The target was a response regulator transcription factor from Micrococcales, possibly a single domain of it.

Target sequence: MARSRFRWAQALLGAGDRNAAEIEAAQALEEAEAMGAAPLAEAVRALGRRGRLDLPGVRRSTTAVLTEREEEVLLLVAQGLTNRQIGERLFISGKTVSVHVSNVLAKLGASGRAEAVSLAHQRGLLEV

Starting antibody Fv, with heavy (HC) and light (LC) chains each numbered sequentially: VH: QVQLVQSGAEVKKTGSSVKVSCKASGYNINSRAMHWVRQAPGQALEWMGHFRAFLDVAKYNDKFKGRVTLTVDRSMSTAYMELSSLRSEDTAMYYCKTKIFHDDYWGQGTMVTVSS VL: DIVMTQSPDSLAVSLGERATINCKSSQSLYDSIDKVNDLTWYQQKPGQPPKLLIYWASRRASGVPDRFSGSGSGTDFTLTISSLQAEDVAVYYCQNSLTEPYTFGQGTKVEIK

Co-folded model of the target and the binder:
């Protein structure tokens, strides 16, 4: 049931029916959490983030989105600046920049700077 | 040169909606949050919300829950603030603003007057 | 929501004298990652958008005269104008810049005595 609802929510979102996709994704998430299906629950949450859906329990959780500072740091990383150069630009230490980079990587699910830059390109952060 | 240019003054009736535009130039609108701030005549500044175009995420002040919609048209480099179900107390100057590093940039403001 | 409370609501100061404006937040504005206090001060003159004066509680924005200084940490902050000039007549606002909603204080009107 939960897996089938997830697939249907994906199809509805692809068809532009955001309201219907939100309803089905919310039910899929509730069912996945109730049965302890953690991988499926995370897949549904990811769909919600990608589709801008308001899902139960997700609204009350801190959203796994970049902060404004983290977006700023990611932009500078993608421009090829070192942590020291970023720190000089932002008036913070290179060590503090390293903390922001680590948080960016965690939030994006990226294994390193190169993957984070690739994700930023896919999402249009670096478009001119 | 970074510049934010807002649409002109509006006169609206109670119960209607208003949509204020803020055209950004001199930077990539996707790279920074666009904030909206209003100020009723003689009153304090009031943060309404912001839109972060990179993630397509809006955050709103709960005071305006359900009445404010923030969007960005990336192709036009333009942010929009729509306020629905207008009331007389929504009469205010509405500003867009952004921050680039440690510099603030504000639009010139859009006066919205709501009358019955 | 973090409540920002300014005092006084209005202040009359003679030219060349010190003006002091206080701002108190209902929660700490300390950012443990950047190790700064995310408290911002704005100046607003009639008919104009607000102008950034101070960020991180104590850093002057570009082009802001040395007579403006900010201090404080945690929940208690102060904007000081060391020698008031005629062009400093304005309303001054503090703002929580730590977390949404980014609330403002009620403002302090500074006038020449």
């Amino acid at each position: 049931m939960a897996r089938s609802r997830f697939r249907w929510a994906q199809a509805l979102l692809g068809a532009g029916d955001r309201n219907a996709a939100e309803i089905e994704a919310a039910q899929a998430l509730e069912e996945a959490e109730a049965m302890g299906a953690a991988p499926l629950a995370e897949a549904v949450r990811a769909l919600g983030r990608r589709g801008r859906l308001d899902l139960p329990g997700v609204r009350r959780s801190t959203t796994a989105v970049l902060t404004e500072r983290e977006e700023e740091v990611l932009l500078l990383v993608a421009q090829g600046l070192t942590n020291r150069q970023i720190g000089e630009r932002l008036f913070i230490s290179g060590k503090t920049v390293s903390v922001h980079v680590s948080n960016v990587l965690a939030k994006l699910g990226a294994s390193g700077r190169a993957e984070a830059v690739s994700l930023a390109h896919q999402r249009g952060l670096l478009e001119v | 040169q970074v510049q934010l240019v807002q649409s002109g003054a509006e006169v609206k009736k109670t119960g209607s909606s208003v949509k204020v535009s803020c055209k950004a130039s001199g930077y990539n609108i996707n790279s920074r949050a666009m904030h909206w701030v209003r100020q009723a005549p003689g009153q304090a500044l009031e943060w309404m919300g912001h839109f972060r175009a990179f993630l397509d995420v809006a955050k709103y002040n709960d005071k305006f829950k359900g009445r404010v919609t923030l969007t960005v048209d990336r192709s036009m480099s333009t942010a929009y603030m729509e306020l629905s179900s207008l009331r007389s107390e929504d009469t205010a100057m509405y500003y867009c603003k952004t921050k680039i590093f440690h510099d603030d940039y504000w639009g010139q403001g859009t006066m919205v007057t709501v009358s019955s | 929501d973090i409540v920002m409370t300014q005092s006084p609501d209005s202040l009359a100061v003679s030219l060349g004298e010190r003006a002091t404006i206080n701002c108190k937040s209902s929660q700490s504005l300390y950012d443990s990652i950047d190790k700064v206090n995310d408290l911002t001060w704005y100046q607003q003159k009639p008919g104009q958008p607000p102008k950034l004066l101070i960020y991180w509680a104590s850093r002057r924005a570009s082009g802001v005269p040395d007579r403006f200084s900010g201090s404080g940490s945690g929940t208690d902050f102060t904007l000081t104008i060391s020698s008031l000039q005629a062009e400093d007549v304005a309303v001054y606002y503090c703002q929580n810049s730590l977390t949404e909603p980014y609330t403002f204080g009620q403002g302090t009107k500074v006038e020449i005595k």

All structures and binding effects described here were inferred by computation, not measured.

## Design 1

HC Phe54His/Leu55Pro replaced two residues resting against target Leu66, with the phenylalanine also reaching target Glu71, Leu74, Arg123 and Leu125. Calculations indicated that the pair disfavored complex formation, so the starting design remained the parent. No reliable pose emerged. Histidine may have suited the leucine-rich patch poorly, or proline may have distorted the loop.

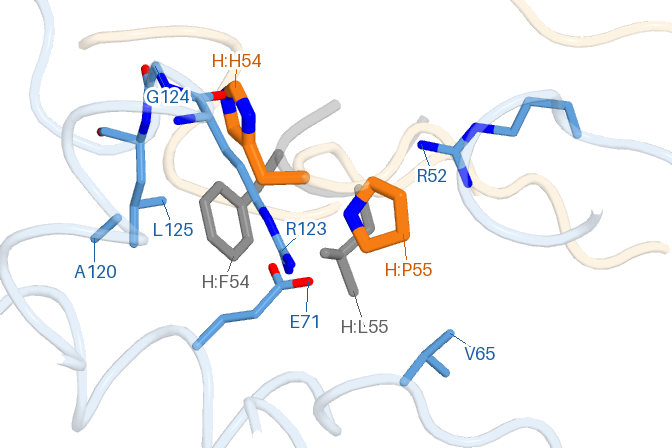
HC Phe54His/Leu55Pro overlaid on the parent's pose, with old side chains gray, new ones orange and target residues, including Glu71, Arg123 and Leu125, blue. Dashes in these pictures mark polar contacts in a single prediction; the description keeps to bonds found in a majority of the models.

## Design 2

HC Phe101Ile replaced a ring lying against target Glu72, Leu76, Arg89 and Leu90. Predicted engagement was comparable to the parent's, and the mutation was not kept. Isoleucine retained a backbone hydrogen bond to target Glu72 and packing against Arg89 and Leu90, suggesting that a smaller hydrophobe sufficed.

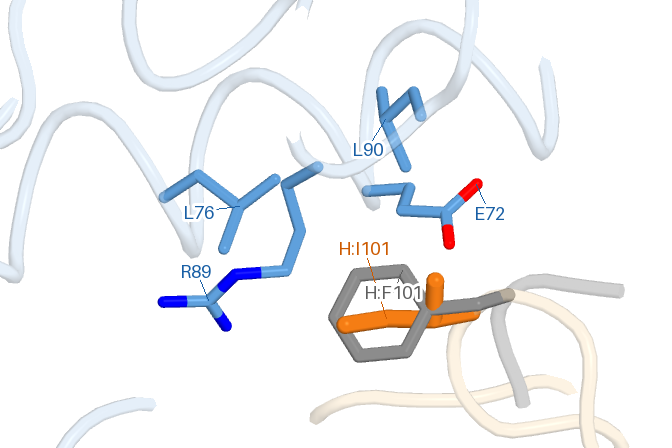
HC Phe101Ile with target Glu72, Leu76, Arg89 and Leu90.

## Design 3

HC Ser31Arg/LC Asp34Leu changed a serine grazing target Leu75 and Leu125, and an aspartate that formed a salt bridge with target Arg69 and a hydrogen bond with His100. The pair greatly hurt predicted binding and was dropped. The complex could not be modelled reliably, leaving both lost charge pairing and arginine's bulk as possible causes.

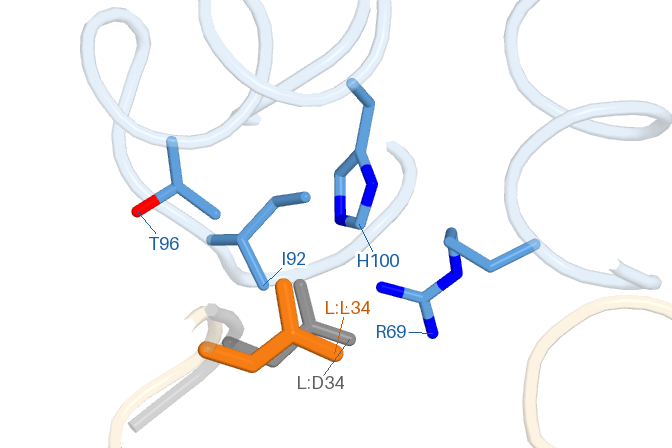
LC Asp34Leu overlaid on the parent's pose near target Arg69 and His100.

## Design 4

LC Trp56Tyr exchanged the ring covering target Phe91 and Ile92. Binding was expected to be on par with the parent, which was retained. Tyrosine hydrogen-bonded to target Arg69 and the Leu90 backbone, perhaps offsetting the lost packing.

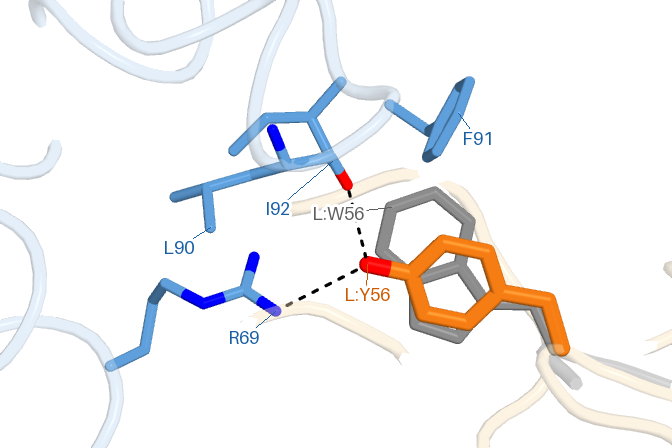
LC Trp56Tyr with target Arg69, Leu90, Phe91 and Ile92.

## Design 5

HC Asp56Gln/LC Asp34Thr replaced acids paired with target Arg52 and Arg69, respectively. Calculations indicated that this strongly disfavored complex formation, and the parent stood. No dependable pose was found, but the parallel with Design 3 cast suspicion on losing LC Asp34.

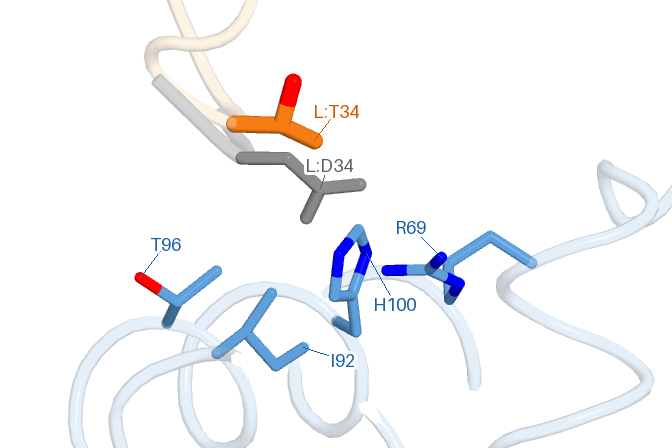
LC Asp34Thr overlaid on the parent's pose near target Arg69 and His100.

## Design 6

HC Asp56Asn/LC Tyr55Phe changed the partner of target Arg52 and a framework tyrosine brushing target Phe91. Modelled engagement was about the same, and neither mutation was kept. Asparagine made no lasting contact, while phenylalanine packed against target Phe91. The salt bridge seemed dispensable, unless that packing compensated.

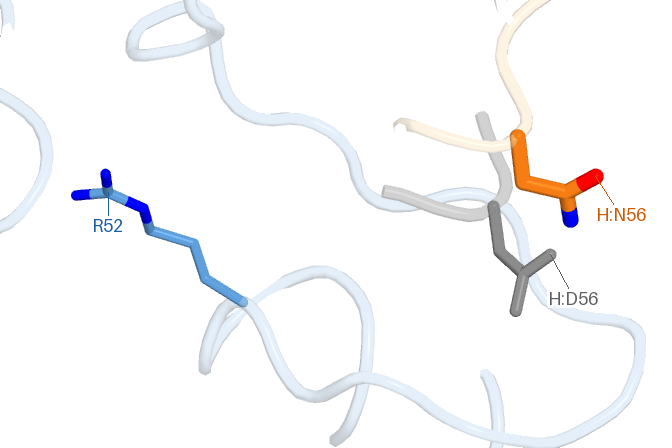
HC Asp56Asn with target Arg52.

## Design 7

HC Arg52Gln replaced an arginine that touched target Thr67, paired with Glu71 and hydrogen-bonded to the Leu66 backbone. It helped predicted binding, and this design became the parent. Glutamine kept the backbone bond, hydrogen-bonded to target Glu71 and packed against Val65 and Leu66. The pose shifted, separating HC Lys99 from the like-charged target Arg69 but breaking the salt bridge between HC Arg32 and target Glu72. A neutral residue may have allowed a better overall fit.

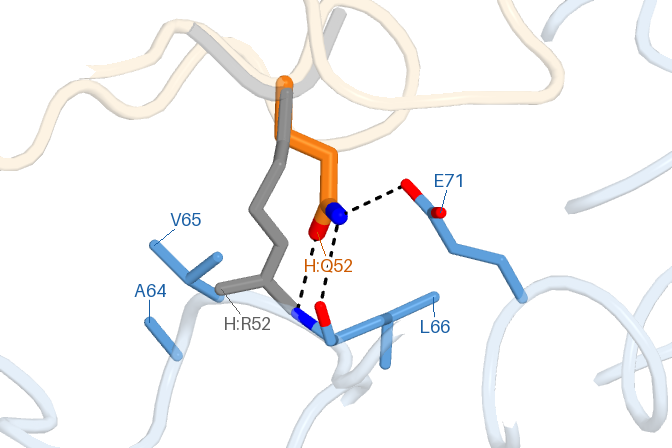
HC Arg52Gln near target Val65, Leu66 and Glu71, with the old binder overlaid on the new pose.

## Design 8

HC Arg32Ile/LC Ile33Leu changed an arginine against target Glu71 and Glu72 and an isoleucine against target Val99 and His100. Calculations indicated a neutral effect on complex formation, so the parent stayed. In a shifted pose, HC Ile32 held only target Glu71, while LC Leu33 added packing and a backbone hydrogen bond with target Thr96. Gains and losses may have cancelled.

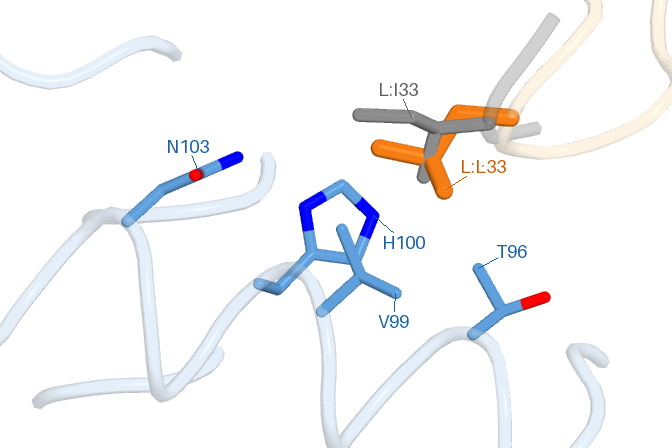
LC Ile33Leu with target Thr96, Val99 and His100.

## Design 9

HC Leu55Gln/Val57Ala altered two residues touching target Val65, with the leucine also contacting target Leu66 and Arg52. Predicted engagement improved, and both mutations were carried forward. Both residues still packed against target Val65, and glutamine added a hydrogen bond to the Leu66 backbone. Elsewhere, HC Ala33 and His35 settled against target Glu68, the histidine forming a hydrogen bond. These new contacts plausibly contributed, though neither mutation was tested alone.

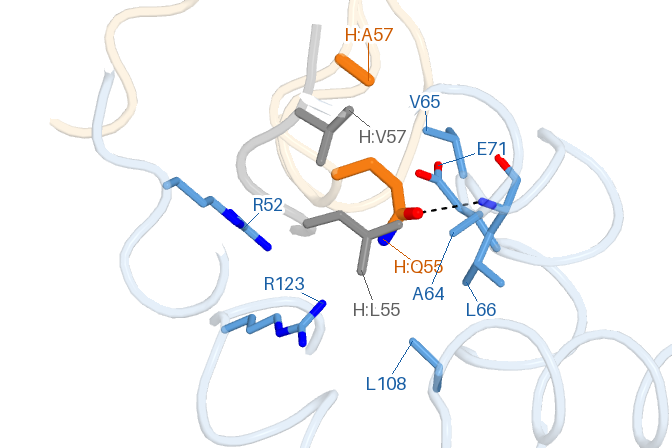
HC Leu55Gln/Val57Ala with target Arg52, Val65 and Leu66.

## Design 10

LC Asp34Asn neutralized the residue contacting target Arg69, Ile92 and His100. The design was expected to bind more loosely than the parent and was set aside. Asparagine kept only the hydrogen bond to target His100. Since the two side chains are similar in size, the missing charge was the likely cause, although HC His35 also lost its bond to target Glu68.

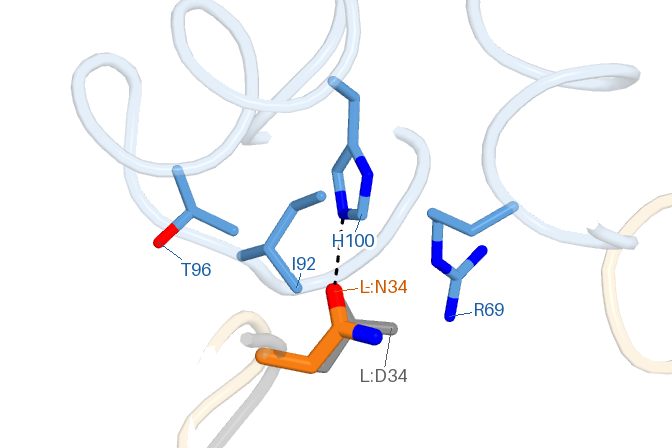
LC Asp34Asn with target Arg69, Ile92 and His100.

## Design 11

HC Asn28Gln/Asp56Pro lengthened an amide bonded to the backbone of target Gly124, Leu125 and Glu127, and removed an acid now paired with target Arg18 and Arg60. The combination severely hurt computed binding and was discarded. Glutamine only grazed target Glu127 and Val128, and proline made no stable contact. The extra methylene may have misaligned the hydrogen bonds, but lost salt bridges or loop strain from proline could also have been responsible.

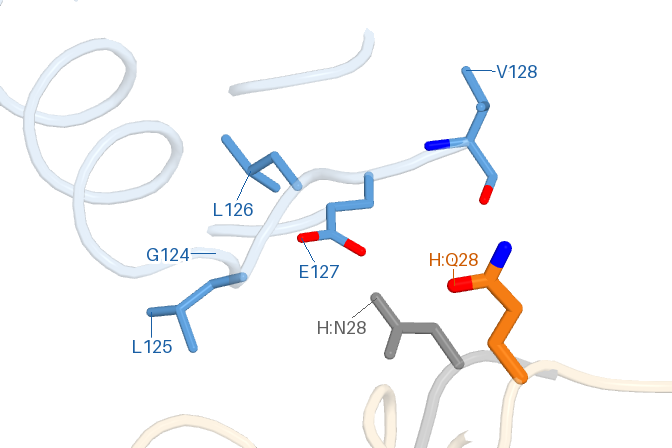
HC Asn28Gln with target Gly124 through Val128.

## Design 12

HC Gln52Tyr/LC Leu98Tyr replaced the glutamine bonded to target Leu66 and Glu71, and a leucine without persistent contacts. Modelled binding was on par with the parent, which was kept. HC Tyr52 packed against both target residues, LC Tyr98 stayed unengaged, and HC Arg32 gained a salt bridge with target Glu68. These contacts may have substituted for glutamine's hydrogen bonds.

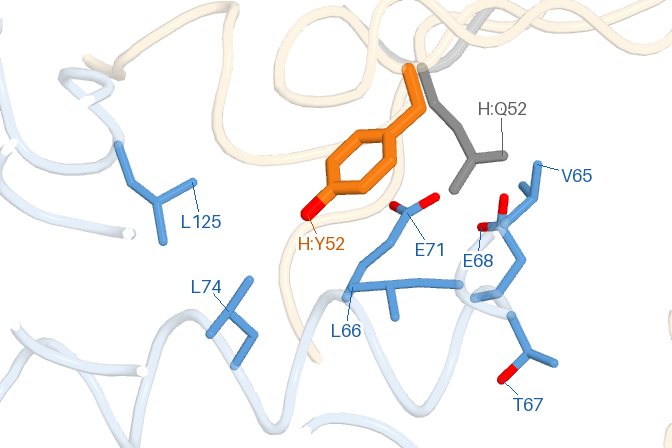
HC Gln52Tyr with target Leu66, Glu68 and Glu71.

## Design 13

HC His35Phe/Phe101Ser changed the histidine bonded to target Glu68 and the ring against target Glu72, Leu76, Arg89 and Leu90. Calculations indicated that the pair disfavored complex formation, and it was not adopted. HC Phe35 touched target Glu68 without a hydrogen bond, and HC Ser101 scarcely reached target Glu72. Either the lost bond or the lost hydrophobic bulk could have explained the decline.

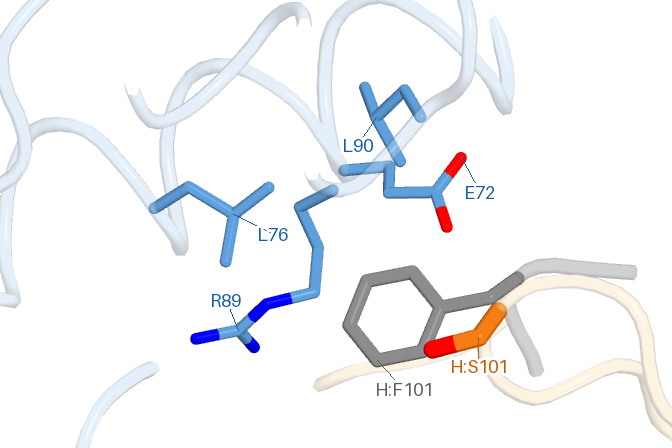
HC Phe101Ser with target Glu72, Leu76, Arg89 and Leu90.

## Design 14

HC Asn30Ile/Asp104Glu replaced an asparagine bonded to the target Gly124 backbone and an aspartate with no consistent target partner. Predicted engagement improved, making this design the parent. Isoleucine packed against target Gly124 and Leu125, while glutamate found no steady partner either. Added nonpolar contact was the simpler explanation, but an indirect effect of glutamate could not be excluded.

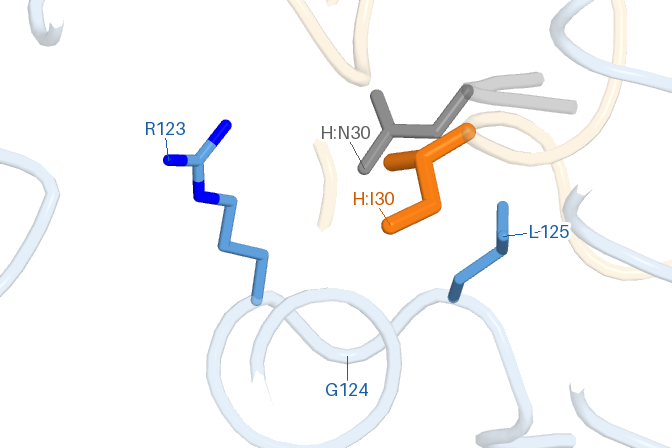
HC Asn30Ile with target Arg123, Gly124 and Leu125.

## Design 15

HC Asn28Asp/LC Asp34Asn changed the amide bonded to the target's C-terminal backbone and the acid paired with target Arg69. The pair hurt predicted binding, and the parent stood. HC Asp28 merely skimmed target Gly124, probably because a carboxylate cannot donate hydrogen bonds. LC Asn34 again lost the salt bridge, which alone might have accounted for the result.

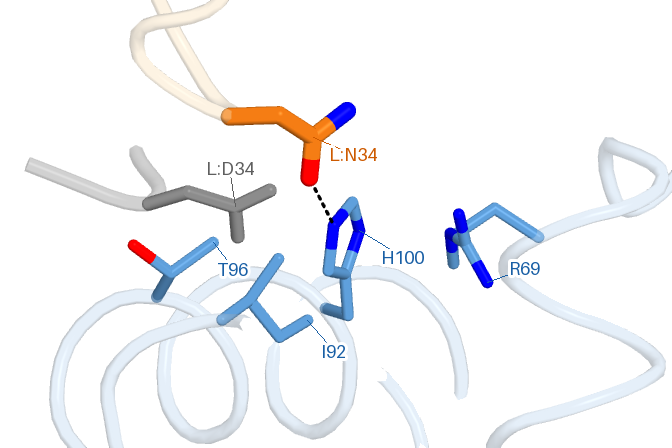
LC Asp34Asn with target Arg69, Ile92 and His100.

## What the predictions favored

Design 14 was the overall best, carrying HC Asn30Ile/Arg52Gln/Leu55Gln/Val57Ala/Asp104Glu, and was predicted to bind far better than the starting design.

Final sequence: VH: QVQLVQSGAEVKKTGSSVKVSCKASGYNIISRAMHWVRQAPGQALEWMGHFQAFQDAAKYNDKFKGRVTLTVDRSMSTAYMELSSLRSEDTAMYYCKTKIFHDEYWGQGTMVTVSS VL: DIVMTQSPDSLAVSLGERATINCKSSQSLYDSIDKVNDLTWYQQKPGQPPKLLIYWASRRASGVPDRFSGSGSGTDFTLTISSLQAEDVAVYYCQNSLTEPYTFGQGTKVEIK

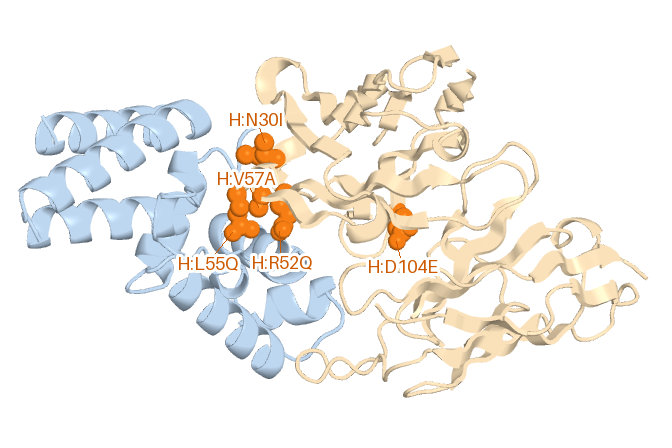
The final complex, with the target pale blue, the binder pale orange and side chains that differ from the start as orange spheres.

The predictions favored neutral side chains facing target Val65, Leu66 and Glu71. Glutamine outperformed arginine at HC 52, where tyrosine also appeared tolerable, and HC Gln55 and Ala57 helped as a pair. In contrast, target Arg69 called for a negative partner at LC 34, as every design lacking that aspartate had weaker predicted binding.

Hydrophobic contact came from HC Phe54 against target Leu66, Leu74 and Leu125, from phenylalanine or isoleucine at HC 101 against target Arg89 and Leu90, and from HC Ile30 against target Leu125. Either tryptophan or tyrosine served at LC 56. The favored design also kept hydrogen-bond donors at HC Asn28 for the target's C-terminal backbone and at HC His35 for target Glu68.

The predictions argued most clearly against neutralizing LC Asp34. More tentatively, since the evidence came from paired mutations, they argued against replacing HC Asn28 or His35, placing polar residues at HC 54 or 101, and introducing arginine at HC 31 or proline at HC 55 or 56.